Client: Which surface of the target does this nanobody cover?

Consultant: It covers a mostly helical face of a DUF3597 domain-containing protein from Pseudomonadota, where a patch of leucines is bordered by charged side chains. None of these binders has been made or assayed, so structures and outcomes alike are predictions.

Client: Here is the target sequence: MDVVGKLEDLAARHPEKLNWKTSIVDLLKLLDLDSSPQARKELAGELGCPPEKMGDSAQMNTWLHKAVLQKLAENGGNVPPELLH

And here is the starting nanobody: EVQLLESGGGLVQPGGSLRLSCAASGFFFNLYYMSWVRQAPGKGPEWVSGISRISFRTYYADSVKGRFTISRDNSKNTLYLQMNSLRAEDTAVYYCARSSSYRGGPLFQYRGQGTLVTVSS

In silico complex, binder last:
């Protein structure tokens, strides 16, 4: 499965323009996942976010965006390295 | 498109066991809470069990606690429900459902066609 191709297909059909490549909130919205601050914190903890990043929303969000893309790739897809940095 | 396909239902005597499976496709399975919901003849839908995405925390309705076990295999995009000590009141169509939380979202938002479990002597 091509992760970027799938996400671009979802974005093309989404009624809102979502900056999913750079925004974790928009990536979660694209995936039809709860994107609220509490939901992001719960997901970050479940994915193993380091405790030192959990206390700073900007650091947590940056980590979480990469972690979600990596989780999408675990279903046999590829994510370009530039999206993971 | 999101597709969920339940299987494993059948006719079983009280006290018996069944294992339900749900094959998922069309979405990134490992990022979603999954649930089992059942609907007995002439009744509304009833949430049965839920499971978290990665940590595999499990949740059960009081009516099935200790008898049913939910599990998932994210490498196979499959959700399971092991049902033991079945009773007549467990007779229902069982649906696999994708949800945004451990309690599920709208009960039928993304669900399969269901698999019938009949518990009768």
């Amino acid at each position: 499965m091509d992760v970027v191709g799938k996400l671009e297909d979802l974005a093309a059909r989404h009624p809102e323009k979502l900056n999913w490549k750079t925004s974790i909130v928009d990536l979660l919205k694209l995936l039809d996942l709860d994107s609220s601050p509490q939901a992001r914190k719960e997901l970050a903890g479940e994915l193993g976010c380091p405790p030192e990043k959990m206390g700073d929303s900007a650091q947590m969000n940056t980590w979480l965006h990469k972690a979600v893309l990596q989780k999408l790739a675990e279903n046999g897809g590829n994510v370009p390295p530039e999206l993971l940095h | 498109e999101v597709q969920l396909l339940e299987s494993g239902g059948g006719l079983v005597q009280p006290g018996g066991s069944l294992r339900l499976s749900c094959a998922a496709s069309g979405f990134f399975f490992n990022l979603y809470y999954m649930s089992w919901v059942r609907q007995a003849p002439g009744k509304g839908p009833e949430w049965v069990s839920g499971i978290s995405r990665i940590s595999f925390r499990t949740y059960y309705a009081d009516s099935v606690k200790g008898r049913f076990t939910i599990s998932r295999d994210n490498s196979k995009n499959t959700l399971y429900l092991q049902m033991n000590s079945l009773r007549a009141e467990d007779t229902a169509v069982y649906y696999c459902a994708r949800s945004s939380s451990y309690r599920g979202g709208p009960l039928f938002q993304y669900r399969g066609q269901g698999t019938l479990v009949t518990v009768s002597s």

How do they meet?

Consultant: With each chain numbered sequentially, not by an antibody scheme, binder F28 and L31 in CDR1 lie against target L72. CDR2 gathers around target E46, and R98 in CDR3 pairs with target D32. Both chains have an L31, and edits always refer to the binder. The parent means the best design so far.

Client: Binder F28 rests against target K6, L31 and L72. What does F28H do?

Consultant: The variant ranks far worse and cannot be placed reliably on the target. Histidine is smaller and more polar than phenylalanine, which probably suits these leucines poorly. F28 stays.

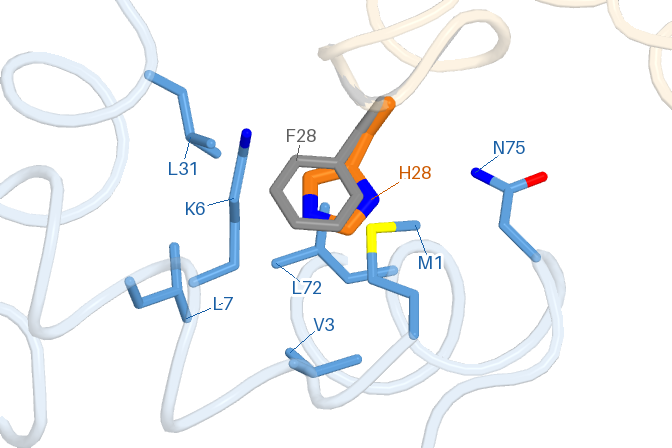
F28H is overlaid on the parent's pose near target K6, L31 and L72, with the old side chain gray, the new one orange and target residues blue. These views use one predicted model apiece and draw its polar contacts as dashes; the description keeps to bonds found in a majority of the models.

Client: Y110, in CDR3, only grazes target D32. What about Y110H?

Consultant: Predicted binding is essentially unchanged. Histidine makes the same glancing contact, so there seems little to gain or lose. The parent keeps Y110.

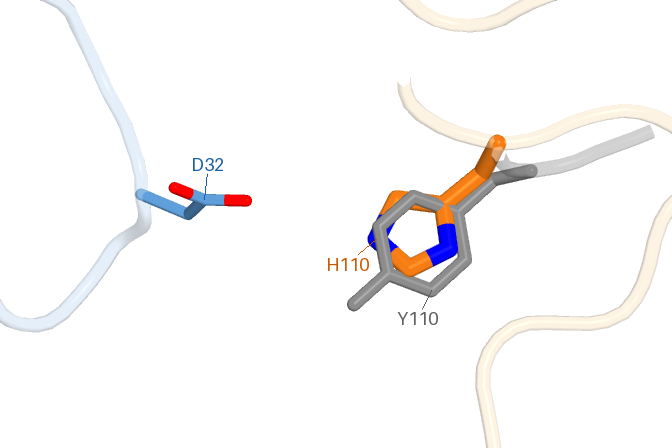
Y110H is shown beside target D32.

Client: S55, in CDR2, sits against target E46 and hydrogen-bonds to it through both backbone and side chain. How does S55G fare?

Consultant: It underperforms in silico, with no dependable binding geometry. Glycine lacks the hydroxyl and makes the loop more flexible, either of which could loosen the hold on E46. The edit is dropped.

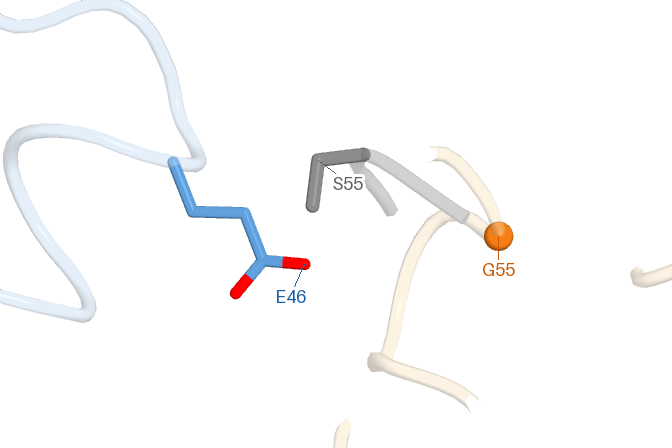
S55G is overlaid on the parent's pose next to target E46.

Client: Y32, in CDR1, hydrogen-bonds to the backbone of target L31 and leans on target L33. What happens with Y32I?

Consultant: It ranks about level with the parent. Isoleucine retains the L33 contact without the hydrogen bond, suggesting that nonpolar packing supplies much of this position's value. Y32 is retained.

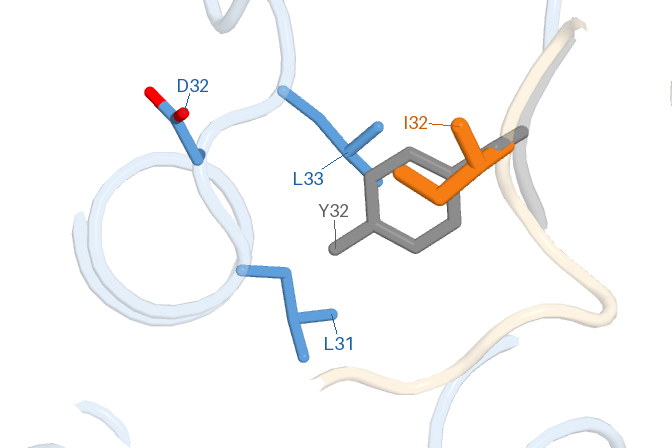
Y32I appears with target L31, D32 and L33.

Client: S101, in CDR3, has no consistent contact with the target. What comes of S101R?

Consultant: Predicted binding is improved, and this variant becomes the parent. Arginine finds no consistent partner either, so the contacts don't explain the gain. A general attraction to the site's acidic residues is one possibility.

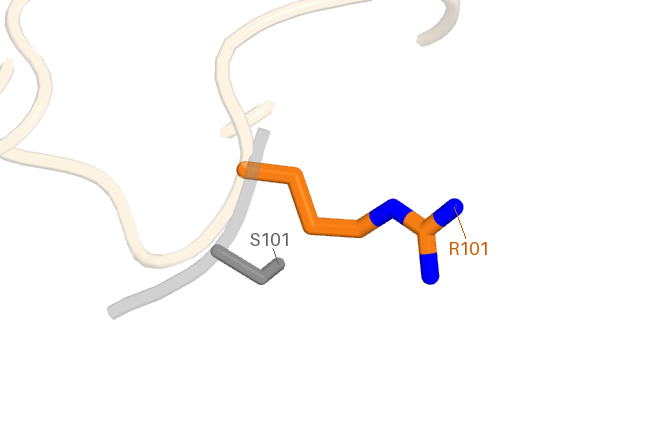
S101R is shown with no target residue near enough to draw.

Client: R53, in CDR2, forms a salt bridge with target E46. How does R53L compare?

Consultant: The two are about equal by the score, so R53 stays. Leucine lies against E46 and hydrogen-bonds to it through its backbone. Binder Y33 loses its bond to E46, but the I54 backbone gains one, while binder S100 picks up target L33 and a backbone bond with D34. These gains may offset the missing salt bridge.

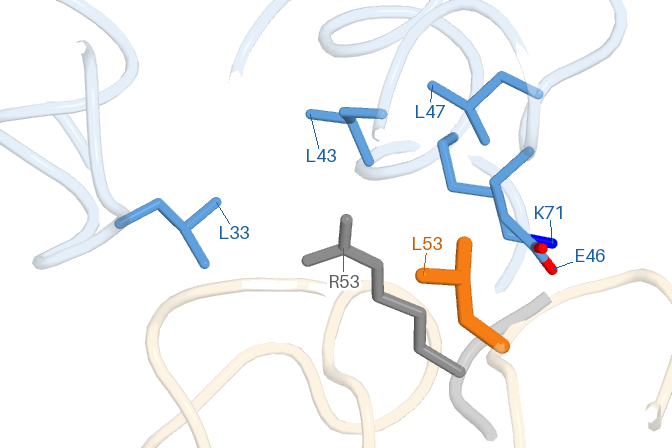
R53L is shown among target L43, E46 and L47.

Client: Binder Y32 still touches target L33 and the L31 backbone, while Y102 in CDR3 has no lasting contact. What do Y32H and Y102G do together?

Consultant: The modelled interface improves, and both edits join S101R in the parent. Histidine preserves both of tyrosine's contacts with a smaller ring, G102 has no regular partner, and binder F28 now reaches target L10. CDR1 may be seating more snugly, but neither edit can be credited separately.

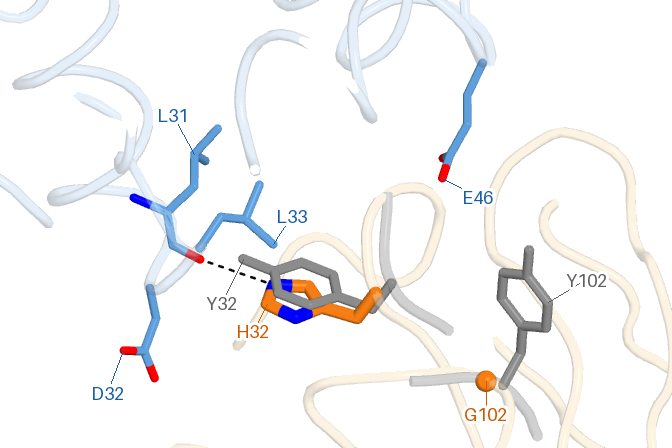
Y32H and Y102G appear with target L31, D32, L33 and E46.

Client: Back at binder Y110, which skims target D32, what about Y110T?

Consultant: The ranking hardly moves, and the edit is not kept. Threonine has no persistent target contact, while binder R98 adds packing against D32. As with histidine, this suggests that position 110 is peripheral.

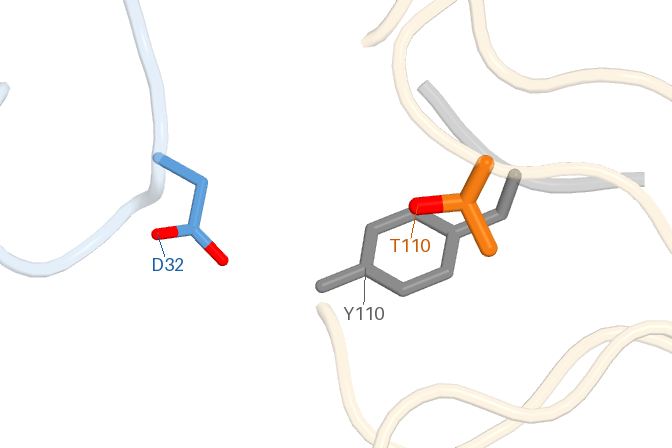
Y110T is drawn with target D32.

Client: Binder H32 bonds to the target's L31 backbone and touches L33, and I54 in CDR2 lies against target E46, L47 and K71. What follows from H32F with I54Y?

Consultant: Predicted binding is greatly reduced, so the parent stands. F32 touches target D32 and L33 without the hydrogen bond, and Y54 keeps L47 and K71 but loses E46. Although binder Y33 gains packing on E46, F28 loses target L7 and L10, and binder L31 loses K71. The larger rings may shift the loops, though this pair alone cannot show which is responsible.

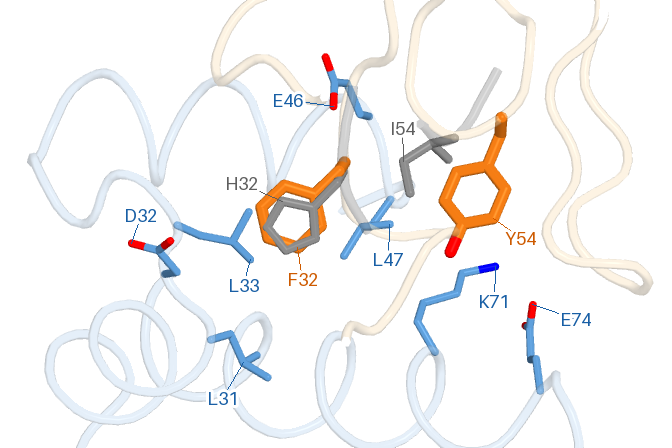
H32F and I54Y are shown with target L31, L33, E46, L47 and K71.

Client: Binder L31 nestles among target L33, K71 and L72, and binder R53 pairs with E46. How about L31E plus R53W?

Consultant: That variant is far inferior by the score and has no trustworthy docked arrangement. A carboxylate in a greasy patch could be costly, as could a bulky ring replacing a salt bridge. Their effects are not separated here, and neither is kept.

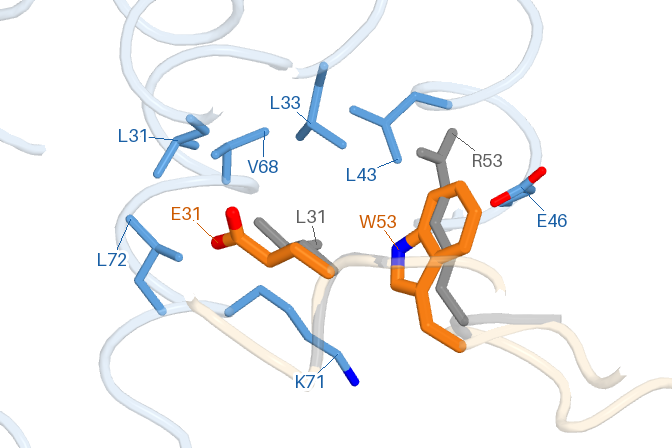
L31E and R53W are overlaid on the parent's pose near target L33, E46, K71 and L72.

Client: N30, in CDR1, hydrogen-bonds to the backbone of target K71, and binder I54 touches E46, L47 and K71. What do N30H and I54Y give?

Consultant: The modelled interface deteriorates sharply, and both are discarded. H30 keeps the backbone bond and adds packing and a hydrogen bond with target N75. However, Y54 again loses E46, binder F28 loses L10, and binder L31 loses K71. Suspicion falls on I54Y, which is shared by two variants with similar losses.

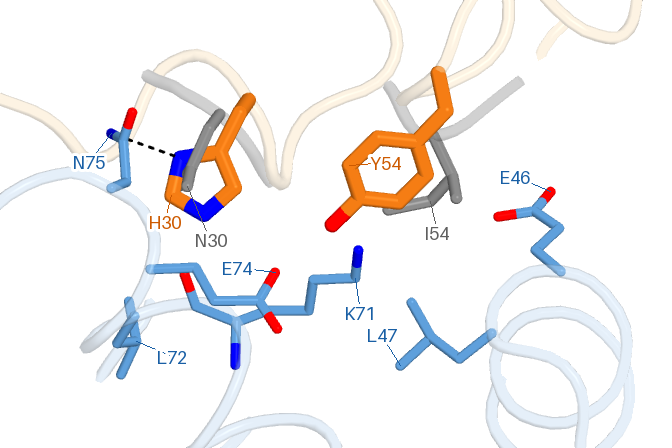
N30H and I54Y appear with target E46, L47, K71 and N75.

Client: What if binder R53, with its salt bridge to target E46, undergoes the edit R53S?

Consultant: It ranks far worse, and R53 remains. Serine only brushes target L43 and E46. Binder S52 gains a hydrogen bond to E46, but F28 loses target L7 and L10, and binder L31 loses target L33. Since leucine is tolerated in an earlier parent, the trouble is probably lost side-chain bulk more than lost charge.

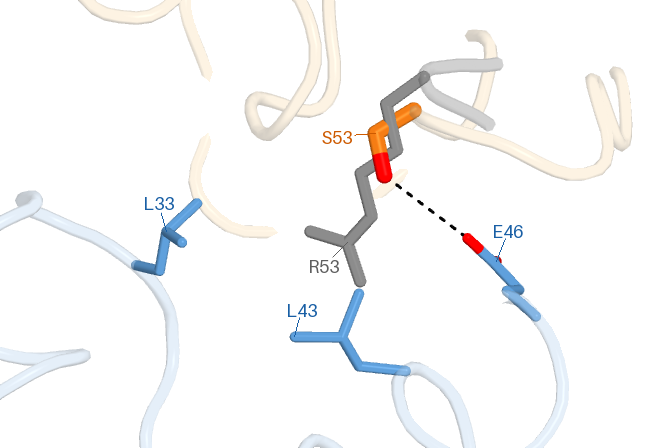
R53S is drawn beside target L33, L43 and E46.

Client: R98, in CDR3, makes the salt bridge to target D32. How does R98N do?

Consultant: Predicted binding is reduced, so R98 stays. Asparagine makes no sustained contact. Binder H32 gains a bond to the D32 backbone and binder S100 engages target L33 and D34, but these apparently cannot replace arginine's reach and charge.

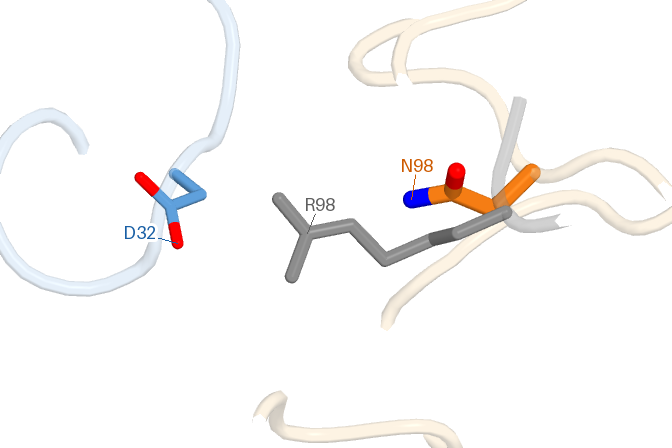
R98N is shown next to target D32.

Client: With binder R98 paired to target D32 and Y110 just brushing it, what is the effect of R98G and Y110F?

Consultant: The variant underperforms badly in silico, its placement is uncertain, and it is set aside. Losing the salt bridge is the likelier cause, given R98N and the neutral edits at 110, although neither of these two edits is seen alone.

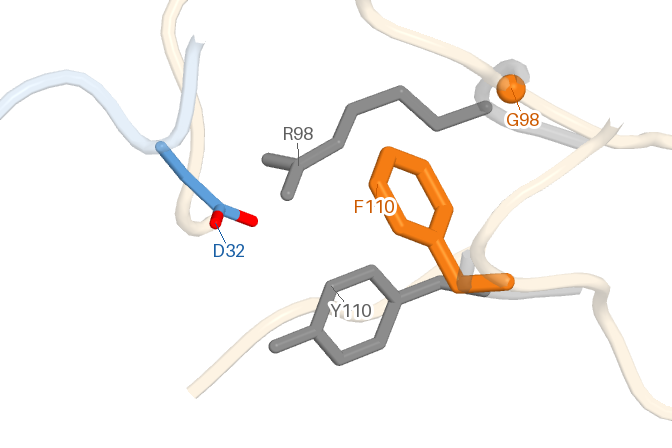
R98G and Y110F are drawn with target D32.

Client: Y33, in CDR1, hydrogen-bonds to target E46. What about Y33K?

Consultant: It is inferior by the score, and Y33 is kept. Lysine forms a salt bridge with target E42 in place of the E46 bond. E46 seems the more valuable partner, perhaps because a flexible ion pair at the rim has to compete with water.

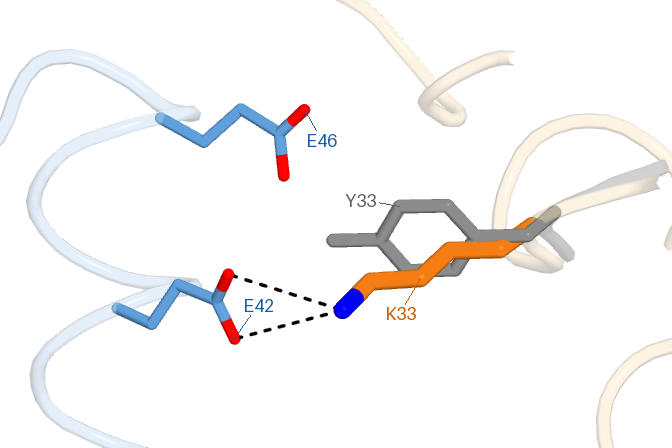
Y33K appears with target E42 and E46.

Client: Binder L31 contacts target L33, K71 and L72. How does L31M turn out?

Consultant: It outperforms the parent in silico and takes its place. Methionine keeps those contacts and extends to target L43 and V68, while binder R98 adds packing against D32. Its longer, unbranched side chain probably fills the hydrophobic hollow more fully.

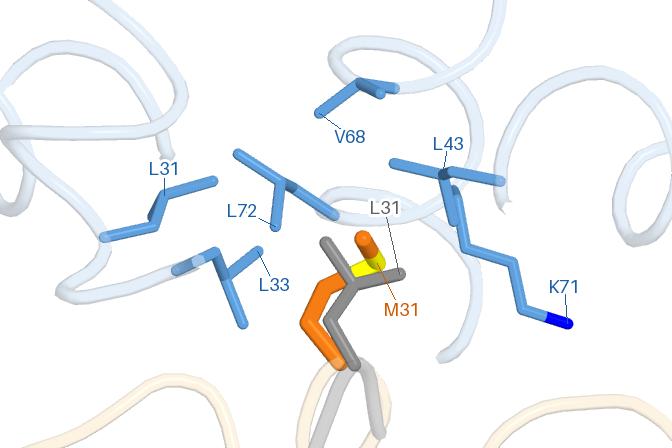
L31M is shown among target L33, L43, V68, K71 and L72.

Client: In this parent, binder I54 rests on target E46 and L47. What does I54Y do by itself?

Consultant: Predicted binding is greatly reduced, so I54 stays. Tyrosine touches L47 and K71 but leaves E46, and binder M31 loses K71. New contacts from binder R53 to target L43 and from R101 to target E42 do not compensate. The ring is probably too bulky here, and it could account for the losses in both earlier pairs containing it.

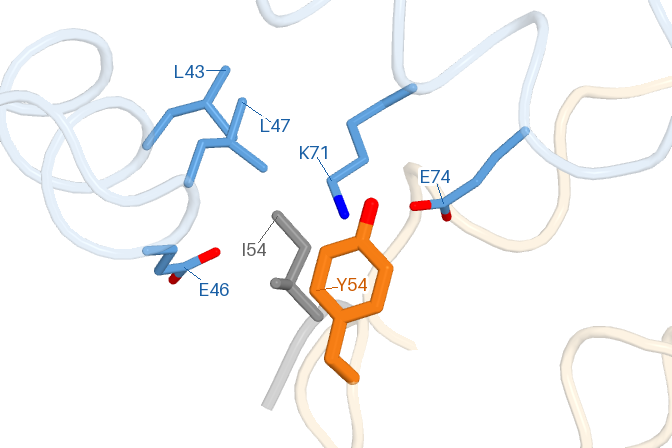
I54Y is drawn with target L43, E46, L47 and K71.

Client: Binder R53 still pairs with target E46. What about R53W alone?

Consultant: It ranks far worse, with no convincing bound position, and is rejected. With leucine tolerated and serine strongly disfavored, this spot seems to need a substantial aliphatic chain while lacking room for a broad, rigid ring.

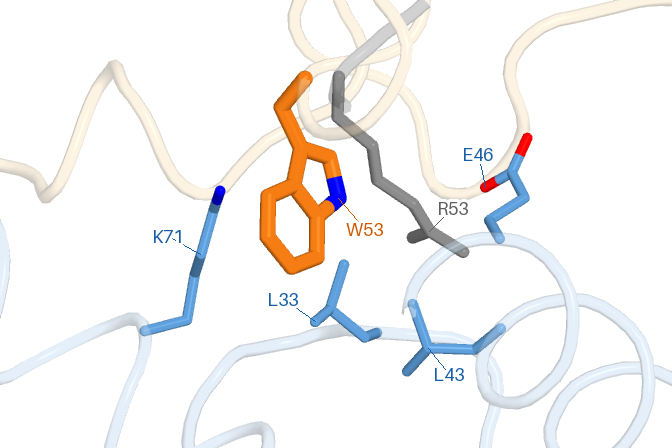
R53W is overlaid on the parent's pose near target L33, L43, E46 and K71.

Client: Binder F28 now lies against target K6, L7, L10, L31 and L72. What happens with F28Y?

Consultant: The modelled interface deteriorates, and F28 is retained. Tyrosine keeps target K6, L31 and L72 but loses L7 and L10, although binder R101 gains a salt bridge to E42. As with histidine, a polar group seems unwelcome among these leucines.

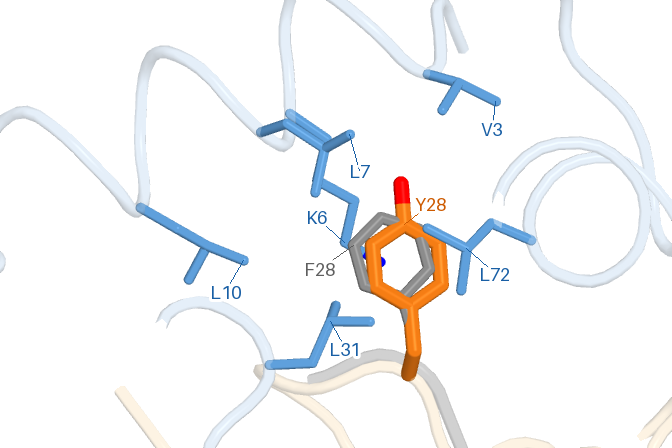
F28Y appears with target K6, L7, L10, L31 and L72.

Client: Which design is best overall?

Consultant: The one carrying L31M, Y32H, S101R and Y102G. It ranks far better than the start, though confidence in its predicted interface is only moderate. Its sequence is: EVQLLESGGGLVQPGGSLRLSCAASGFFFNMHYMSWVRQAPGKGPEWVSGISRISFRTYYADSVKGRFTISRDNSKNTLYLQMNSLRAEDTAVYYCARSSRGRGGPLFQYRGQGTLVTVSS

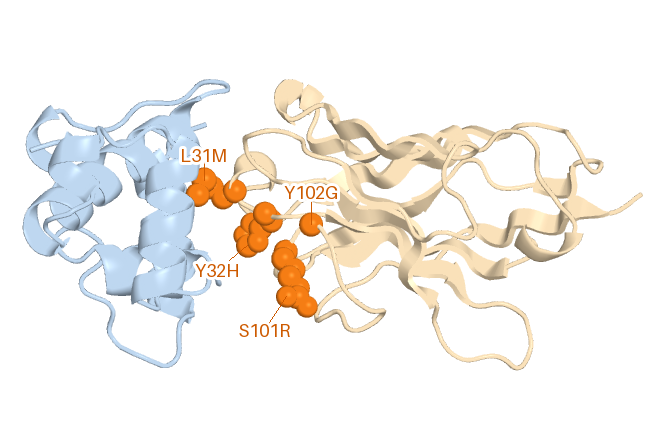
The whole final complex shows the target in pale blue and the binder in pale orange, with the side chains changed from the start as orange spheres.

Client: So what does this target want from a binder?

Consultant: The predictions favor nonpolar CDR1 side chains on the leucine patch, with phenylalanine at binder position 28 and methionine at 31. Beside them, N30 and H32 bond to the target's backbone, though position 32 tolerates some variety. Around target E46 they favor Y33 as a hydrogen-bond donor, arginine or leucine at 53 and isoleucine at 54. Serine is preferred to glycine at 55, even though it is not among the final design's main contacts. Target D32 is best met by R98. Binder position 110 is permissive, and R101 helps for reasons the contacts leave unclear.

The predictions argue against polar rings at 28, lysine at 33, large aromatics at 53 or 54, and cutting 53 or 98 back to a short side chain. A negative charge at 31 is also suspect, though it appears only alongside another damaging edit.